The target was a Mur ligase C-terminal domain-containing protein from a freshwater metagenome.

Target sequence: MTLTAAKRYAGDGRVLVIFQPHRYSRTKAFMSEFAKSLGVADEVVLLEIYAASETPIPGITSESIVEEMTNGHFIPNFLEASEWIIAQAKPGDVILTLGAGDVNSLAPIISDGLARRFS

Starting minibinder sequence: EYIPRSLEEQFRMYQRAQRLKPNQRLEPVADEDGNIYGFVVIQEEVDERGRRRERVLDMALLHEYFQIIIFRGARSVEEAREYLRRMREELQ

Predicted structure:
Amino acid sequence: MTLTAAKRYAGDGRVLVIFQPHRYSRTKAFMSEFAKSLGVADEVVLLEIYAASETPIPGITSESIVEEMTNGHFIPNFLEASEWIIAQAKPGDVILTLGAGDVNSLAPIISDGLARRFS
Amino acid sequence: EYIPRSLEEQFRMYQRAQRLKPNQRLEPVADEDGNIYGFVVIQEEVDERGRRRERVLDMALLHEYFQIIIFRGARSVEEAREYLRRMREELQ
Repeated sequence: MTLTAAKRYAGDGRVLVIFQPHRYSRTKAFMSEFAKSLGVADEVVLLEIYAASETPIPGITSESIVEEMTNGHFIPNFLEASEWIIAQAKPGDVILTLGAGDVNSLAPIISDGLARRFS
Repeated sequence: EYIPRSLEEQFRMYQRAQRLKPNQRLEPVADEDGNIYGFVVIQEEVDERGRRRERVLDMALLHEYFQIIIFRGARSVEEAREYLRRMREELQ
């Protein structure tokens, strides 16, 4: 629903996503579904999995998800990821933060960066 | 687990993060009951003839579980507000 709505609002523009998967166990269960559903967006930056005190599971990484995608980018550093989005965005684009709560802290940074680019 | 921030708290996060210039402002967008659900970033400009106008730099729709930043201008603040109202309706 959210990505479909964002695509509709973007019209001829693009949808850029920053996604942080939540918990290794949940990511393991939904890895293929994440890759498929995020494929609707034009570009997706995946951050490191938010562990939420879980121990890492071998083979379960954001890089593994990106390897199944054509539009995915693994950028674990939060500032580098936000800078990438700010640099890639074009007028008409819609940027969406999804996933663990920490990813939502990047949205104000991205909004500020975009406003400064167009000021 | 994840506890969503209220939309008003989200708006205040954007207010604190914005490094607004003196001719810029961030205006909230609210429904009839005063509930904030988005905002518009506005730059006030003066043309060569001294006439004032407002340019929309970007806008955002706030939501409990995700953030949507709309990186586009609008011909007017009213056009931007209407855009956000329609987008909010679509997501409900």

All structures and outcomes described here were predicted by computation, and binding was never measured.

## Mutant 1

Combining E1N, A17I, Q18A and M87F was predicted to impair binding severely relative to the starting design, the initial reference. Originally, binder Ala17 rested on target Pro108, Gln18 hydrogen-bonded to target Ser111, and Met87 lay against target Tyr9, while binder Glu1 had no lasting contact. The mutant could not be placed reliably, so the responsible swap remained unknown.

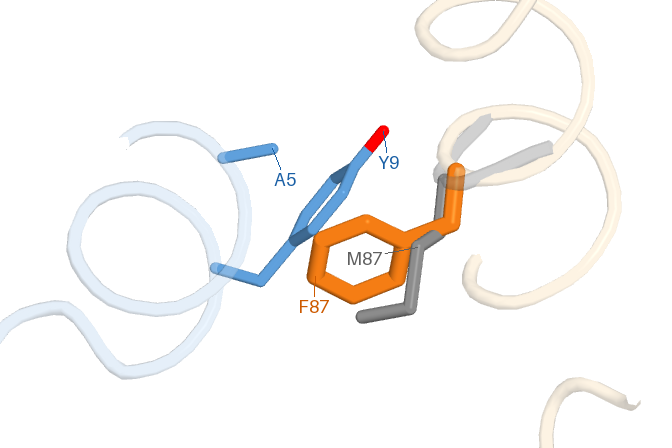
M87F near target Ala5 and Tyr9, overlaid on the reference pose, with the old side chain gray, the new one orange and target residues blue. In every panel, a dashed line is a polar contact in that particular model; the discussion ignores those that don't recur across predictions.

## Mutant 2

R19E with F39L was expected to reduce affinity greatly. Binder Arg19, in a loop, had formed a salt bridge and a backbone hydrogen bond with target Asp112. In the mutant the binder shifted, pairing Glu19 with target Arg8, and Leu39 lost the phenylalanine's faint contact with target Ser111. Repulsion from Asp112 plausibly contributed, although the charge reversal was not tested alone.

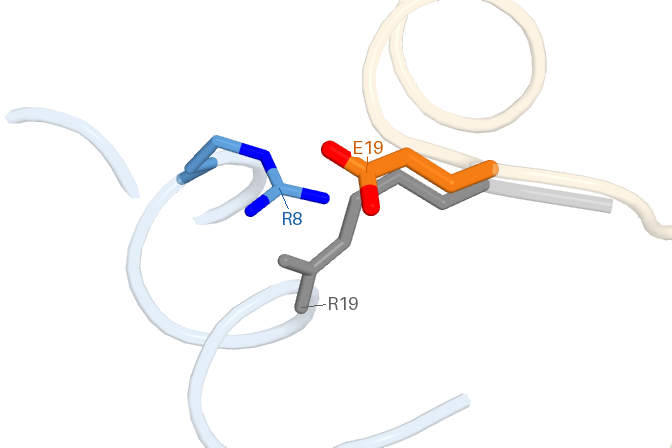
R19E and target Arg8, with the old binder superposed on the new pose.

## Mutant 3

The single swap R86K left predicted binding about the same and was not retained. In the binder's second helix, lysine settled against target Tyr9, which arginine had only grazed. The positive charge was conserved, and the closer contact brought no evident benefit.

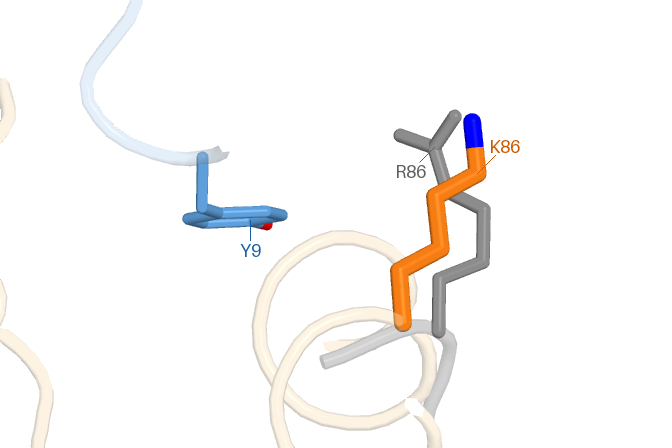
R86K beside target Tyr9.

## Mutant 4

The mutant carrying Q24E, F66L, I69S and M87L underperformed in silico. Ile69, in the binder's fourth strand, had paired its backbone with target Ile95 and nestled against target Ala107, Ile110 and Ser111. The small, polar serine made only glancing contacts, and binder Leu66 lost the phenylalanine's hold on target Thr2 and Leu96. Binder Leu87 still touched target Tyr9, without the backbone hydrogen bond. A new salt bridge from Glu24 to target Arg116 apparently could not offset these losses.

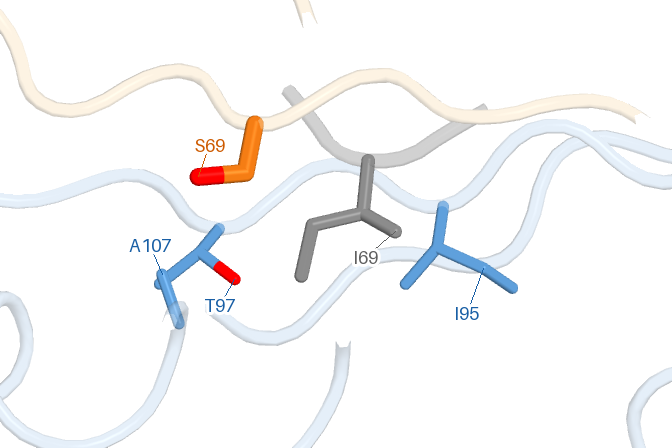
I69S near target Ile95, Thr97 and Ala107, with the old binder superposed on the new pose.

## Mutant 5

Together, E1N, Q18T, R19W and R86W were expected to hurt badly, and no dependable binding arrangement emerged. The binder loop gave up Gln18 and Arg19, its polar links to target Ser111 and Asp112, whereas binder positions 1 and 86 had made little or no contact. Tryptophan cannot form a salt bridge, which offered one possible explanation.

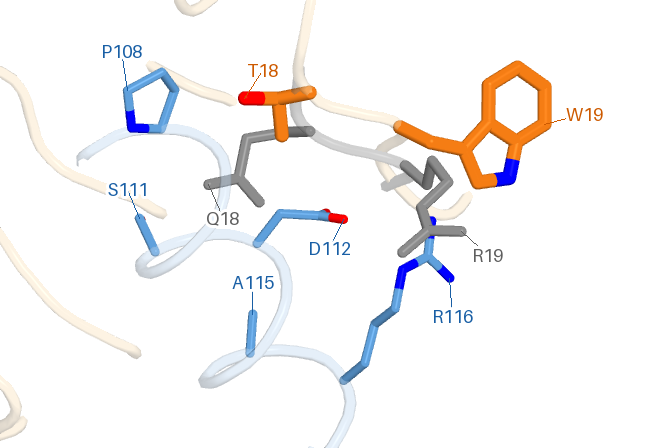
R19W and Q18T with target Pro108, Ser111, Asp112, Ala115 and Arg116.

## Mutant 6

With F39D, R55Q, F66M and M87G, the design was expected to be a far weaker binder. In the reference, Arg55 hydrogen-bonded to the backbone of target Phe118, Phe66 covered target Thr2 and Leu96, Met87 met target Tyr9, and Phe39 skimmed target Ser111. The mutant's placement was too uncertain to interpret, though lost nonpolar surface or a helix loosened by glycine might have mattered.

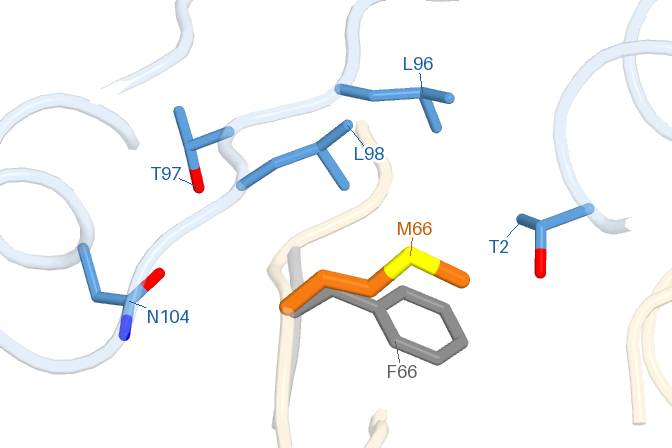
F66M with target Thr2, Leu96, Thr97, Leu98 and Asn104.

## Mutant 7

Y14D plus Q43R was predicted to impair binding sharply. Tyr14, in the binder's first helix, had lain across target Ala107, Pro108 and Ser111, while Gln43 touched target Ser119. Neither replacement kept a stable contact, and the binder moved. A short, charged aspartate was probably a poor substitute for a ring on this largely nonpolar patch, but its effect was not isolated.

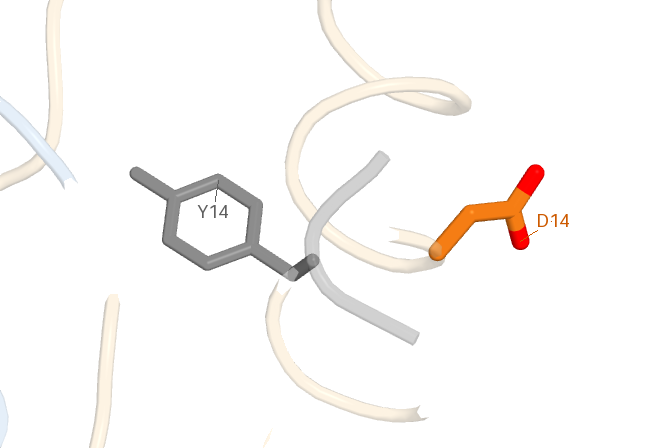
Y14D, with the old binder superposed on the new pose and no target residue near enough to draw.

## Mutant 8

On its own, F71M was expected to reduce affinity. Phe71, in the binder's fourth strand, had sat among target Ala89, Lys90, Pro91, Leu114 and Phe118. Methionine preserved backbone pairing with target Gly92 and Asp93 and reached target Ile95, but lost Ala89 and Pro91. Its flexible chain may have filled this pocket less snugly.

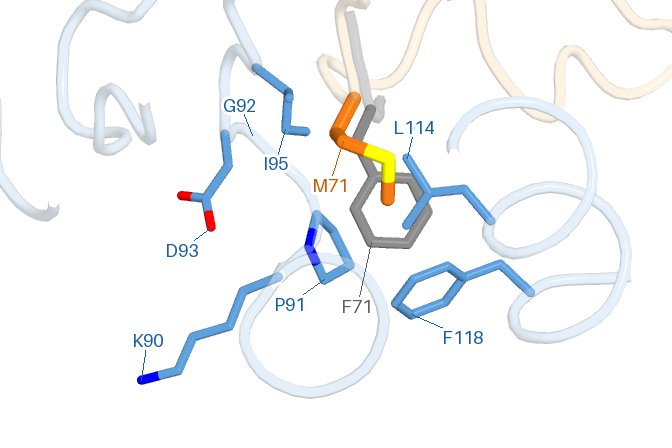
F71M amid target Lys90, Pro91, Gly92, Asp93, Ile95, Leu114 and Phe118.

## Mutant 9

A30Y, V41L, I68V and F71L were jointly predicted to improve binding, and this mutant became the reference. In the binder's second strand, the longer Leu41 pressed against target Ala115, which valine had scarcely reached. Binder Val68 still met target Leu96, and Tyr30 made no persistent contact. Binder Leu71 kept the backbone pairing and the pocket contacts apart from target Ala89. Elsewhere, binder Tyr2 and Phe66 gained target Ala100 and Leu98, respectively. Added nonpolar contact may have helped, but no swap could be credited individually.

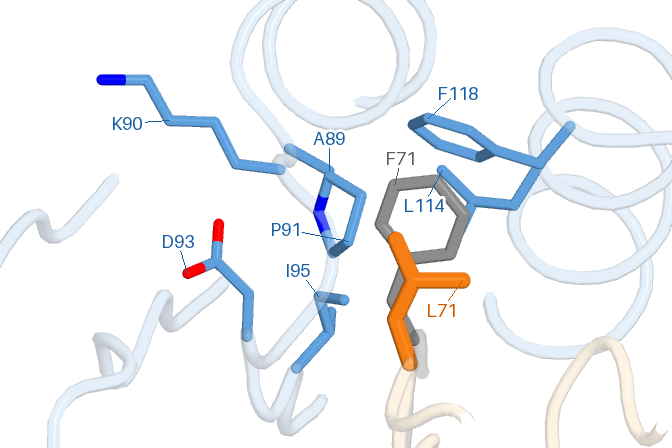
F71L amid target Ala89, Lys90, Pro91, Asp93, Ile95, Leu114 and Phe118.

## Mutant 10

The pair Q18M and Y83E outperformed the new reference in silico and was carried forward. Binder Met18 lay against target Ser111 and Asp112, replacing glutamine's hydrogen bond with packing. Binder Glu83 brushed target Tyr9, whereas Tyr83 had no stable contact in the reference. The hydrogen bond thus seemed dispensable, although these modest changes did not clearly explain the gain.

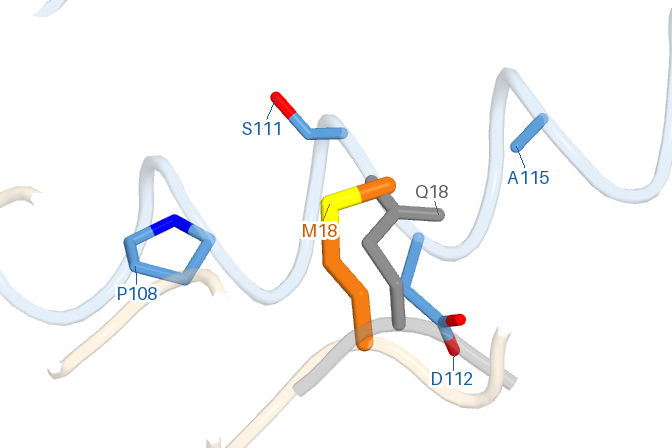
Q18M with target Pro108, Ser111, Asp112 and Ala115.

## Mutant 11

Q67Y, V68I, I69F and R72Y, in and just beyond the binder's fourth strand, were expected to hurt greatly. Backbone pairing with target Ile95 and Thr97 survived, as did contact with target Leu96. Binder Phe69, however, met target Ile95 and Leu114 instead of Ile110 and Ser111. Binder Tyr72 bonded to the backbone of target Gly92, and neighbouring Leu71 lost target Pro91. The added rings may have crowded a closely fitted strand.

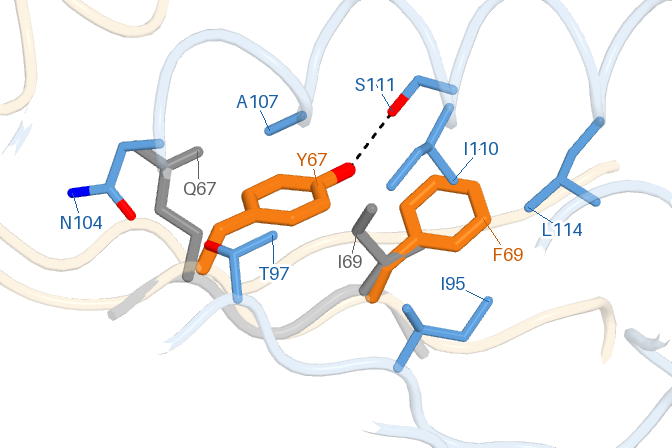
I69F and Q67Y with target Ile95, Thr97, Asn104, Ala107, Ile110, Ser111 and Leu114.

## Mutant 12

Introducing M13F, L57G, Y65F and E90R was expected to yield a much weaker binder. The salt bridge from binder Glu90 to target Arg8 gave way to adjacent positive charges, and Gly57 lost leucine's contact with target Ser119. Binder Phe13 touched target Pro108 in place of Ser105, and Phe65 gained a backbone hydrogen bond to target Asn104. Charge repulsion and a strand weakened by glycine were both plausible causes.

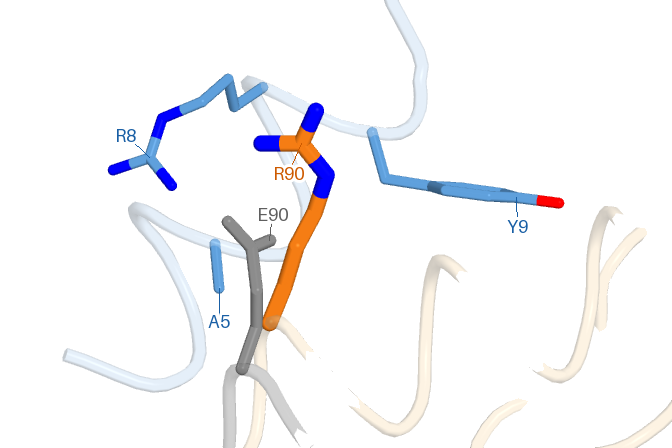
E90R near target Ala5, Arg8 and Tyr9.

## Mutant 13

Y14I with R55Y underperformed by a wide margin in silico, leaving no trustworthy model of the complex. Binder Tyr14 had covered target Ala107, Pro108 and Ser111, while Arg55 only grazed target Phe118 and Ser119 in this reference. As in mutant 7, suspicion fell on losing the ring at position 14, though a second swap again prevented a firm assignment.

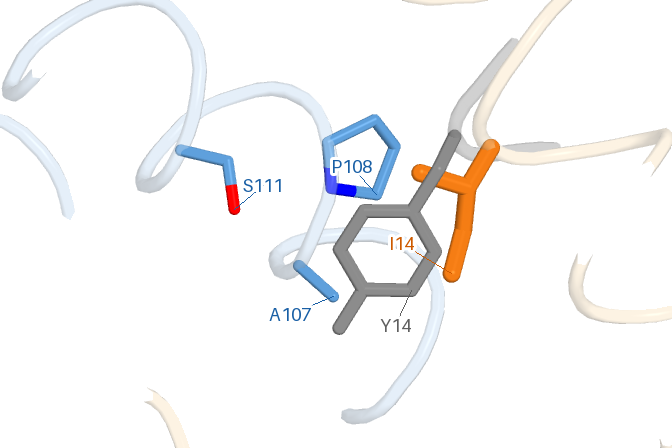
Y14I with target Ala107, Pro108 and Ser111.

## Mutant 14

Predicted affinity was essentially unchanged by Y2L, and the reference stood. Near the binder's N-terminus, leucine contacted target Ala100 and Gly101 just as tyrosine had, suggesting that neither the ring nor its hydroxyl was needed.

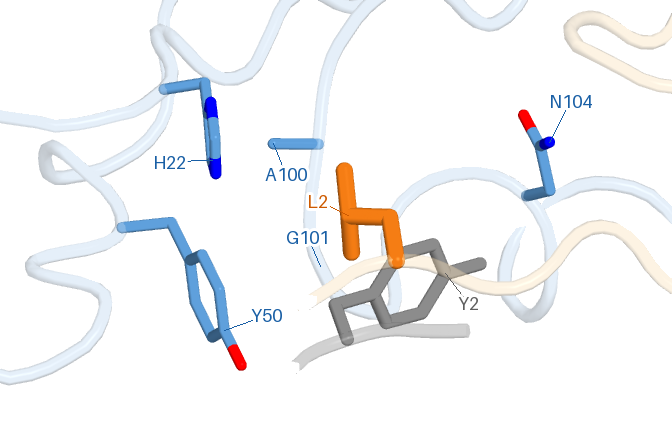
Y2L with target His22, Tyr50, Ala100, Gly101 and Asn104.

## Mutant 15

R72Q alone was expected to enhance affinity and entered the reference. Binder Arg72 had hydrogen-bonded to the backbone of target Tyr9, whereas glutamine rested on target Pro91. Binder Phe66 and Ile70 also gained contacts with target Leu96 and Val94, respectively, and Arg55 bonded to the backbone of target Ser119. The shorter, neutral loop residue may have let the adjoining strand seat more closely.

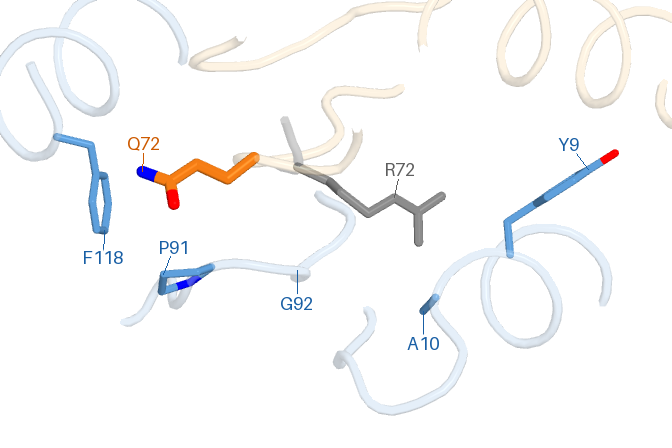
R72Q with target Tyr9, Ala10, Pro91, Gly92 and Phe118.

## Mutant 16

D58E was expected neither to help nor to hurt, and was not adopted. Aspartate, in the binder's third strand, had hardly reached target Ser111 and Leu114. The longer glutamate hydrogen-bonded to Ser111 and the backbone of target Ala115, while binder Val68 lost target Leu96. That loss, or the cost of stripping water from a carboxylate, may have cancelled any benefit.

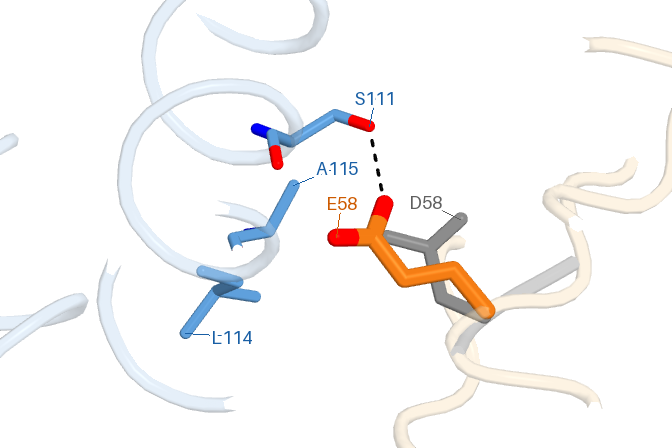
D58E with target Ser111, Leu114 and Ala115.

## Mutant 17

F66V with L71Y was predicted to impair binding. The smaller binder Val66 retained target Leu98 but lost Thr2 and Leu96. Binder Tyr71 kept its backbone pairing and most pocket contacts, losing target Ala89, while binder Arg55 lost its bonds to target Phe118 and Ser119. Either reduced coverage at position 66 or an awkward fit of tyrosine could have been responsible.

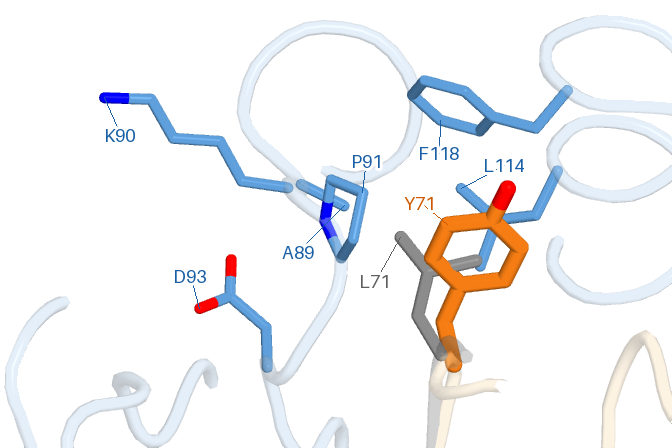
L71Y amid target Ala89, Lys90, Pro91, Asp93, Leu114 and Phe118.

## Mutant 18

E90I performed on a par with the reference in silico and was not kept. The binder's second helix traded its salt bridge with target Arg8 for nonpolar contact with target Ala5 and Tyr9, apparently an even exchange.

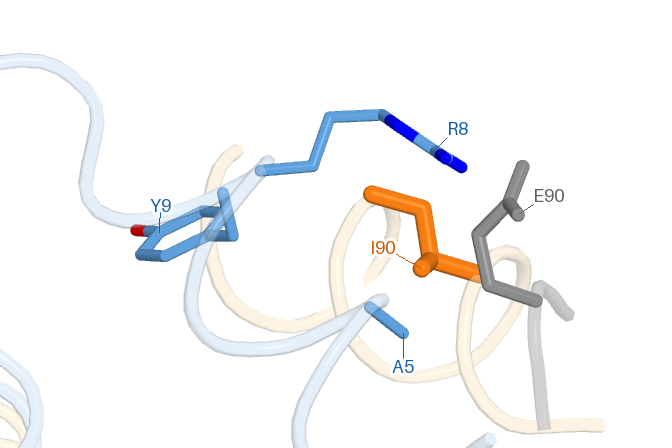
E90I near target Ala5, Arg8 and Tyr9.

## Final design and target preferences

Mutant 15 was the best design overall, carrying Q18M, A30Y, V41L, I68V, F71L, R72Q and Y83E. It was expected to be a far stronger binder than the starting design, and its interface was modelled with confidence.

Final sequence: EYIPRSLEEQFRMYQRAMRLKPNQRLEPVYDEDGNIYGFVLIQEEVDERGRRRERVLDMALLHEYFQVIILQGARSVEEAREELRRMREELQ

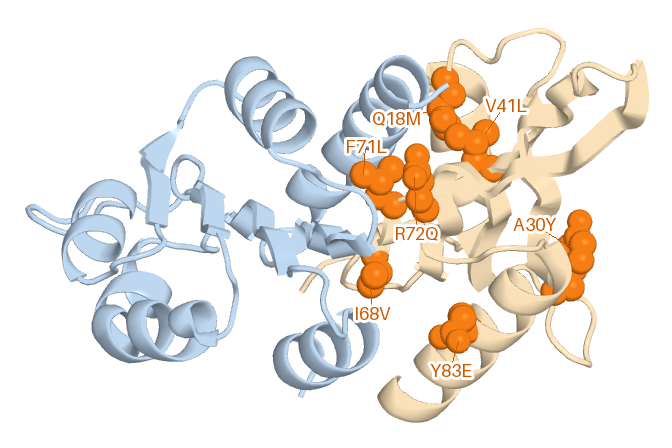
The final complex, with the target pale blue, the binder pale orange and side chains differing from the start as orange spheres.

The predictions favored a binder strand whose positions 67, 69 and 71 paired with the target backbone at Thr97, Ile95, Asp93 and Gly92. The preferred side chains were phenylalanine at 66 over target Leu96 and Leu98, isoleucine at 69 against the target helix, leucine or phenylalanine at 71 beside target Leu114 and Phe118, and glutamine at 72, the only gain traced to a single swap.

Along that helix, the models favored binder Tyr14 over target Pro108 and Arg19 opposite target Asp112, with binder Met18 and Leu41 supported only in combinations. Binder position 90 accepted either glutamate or isoleucine near target Arg8.

The predictions disfavored methionine at binder position 71. Less certainly, because the swaps came in groups, they also disfavored replacing Tyr14 or Phe66, reversing charge at 19 or 90, placing serine at 69, loading the paired strand with aromatic rings, and putting glycine into a helix or strand. Extra hydrogen bonds or salt bridges did not by themselves ensure better predicted binding.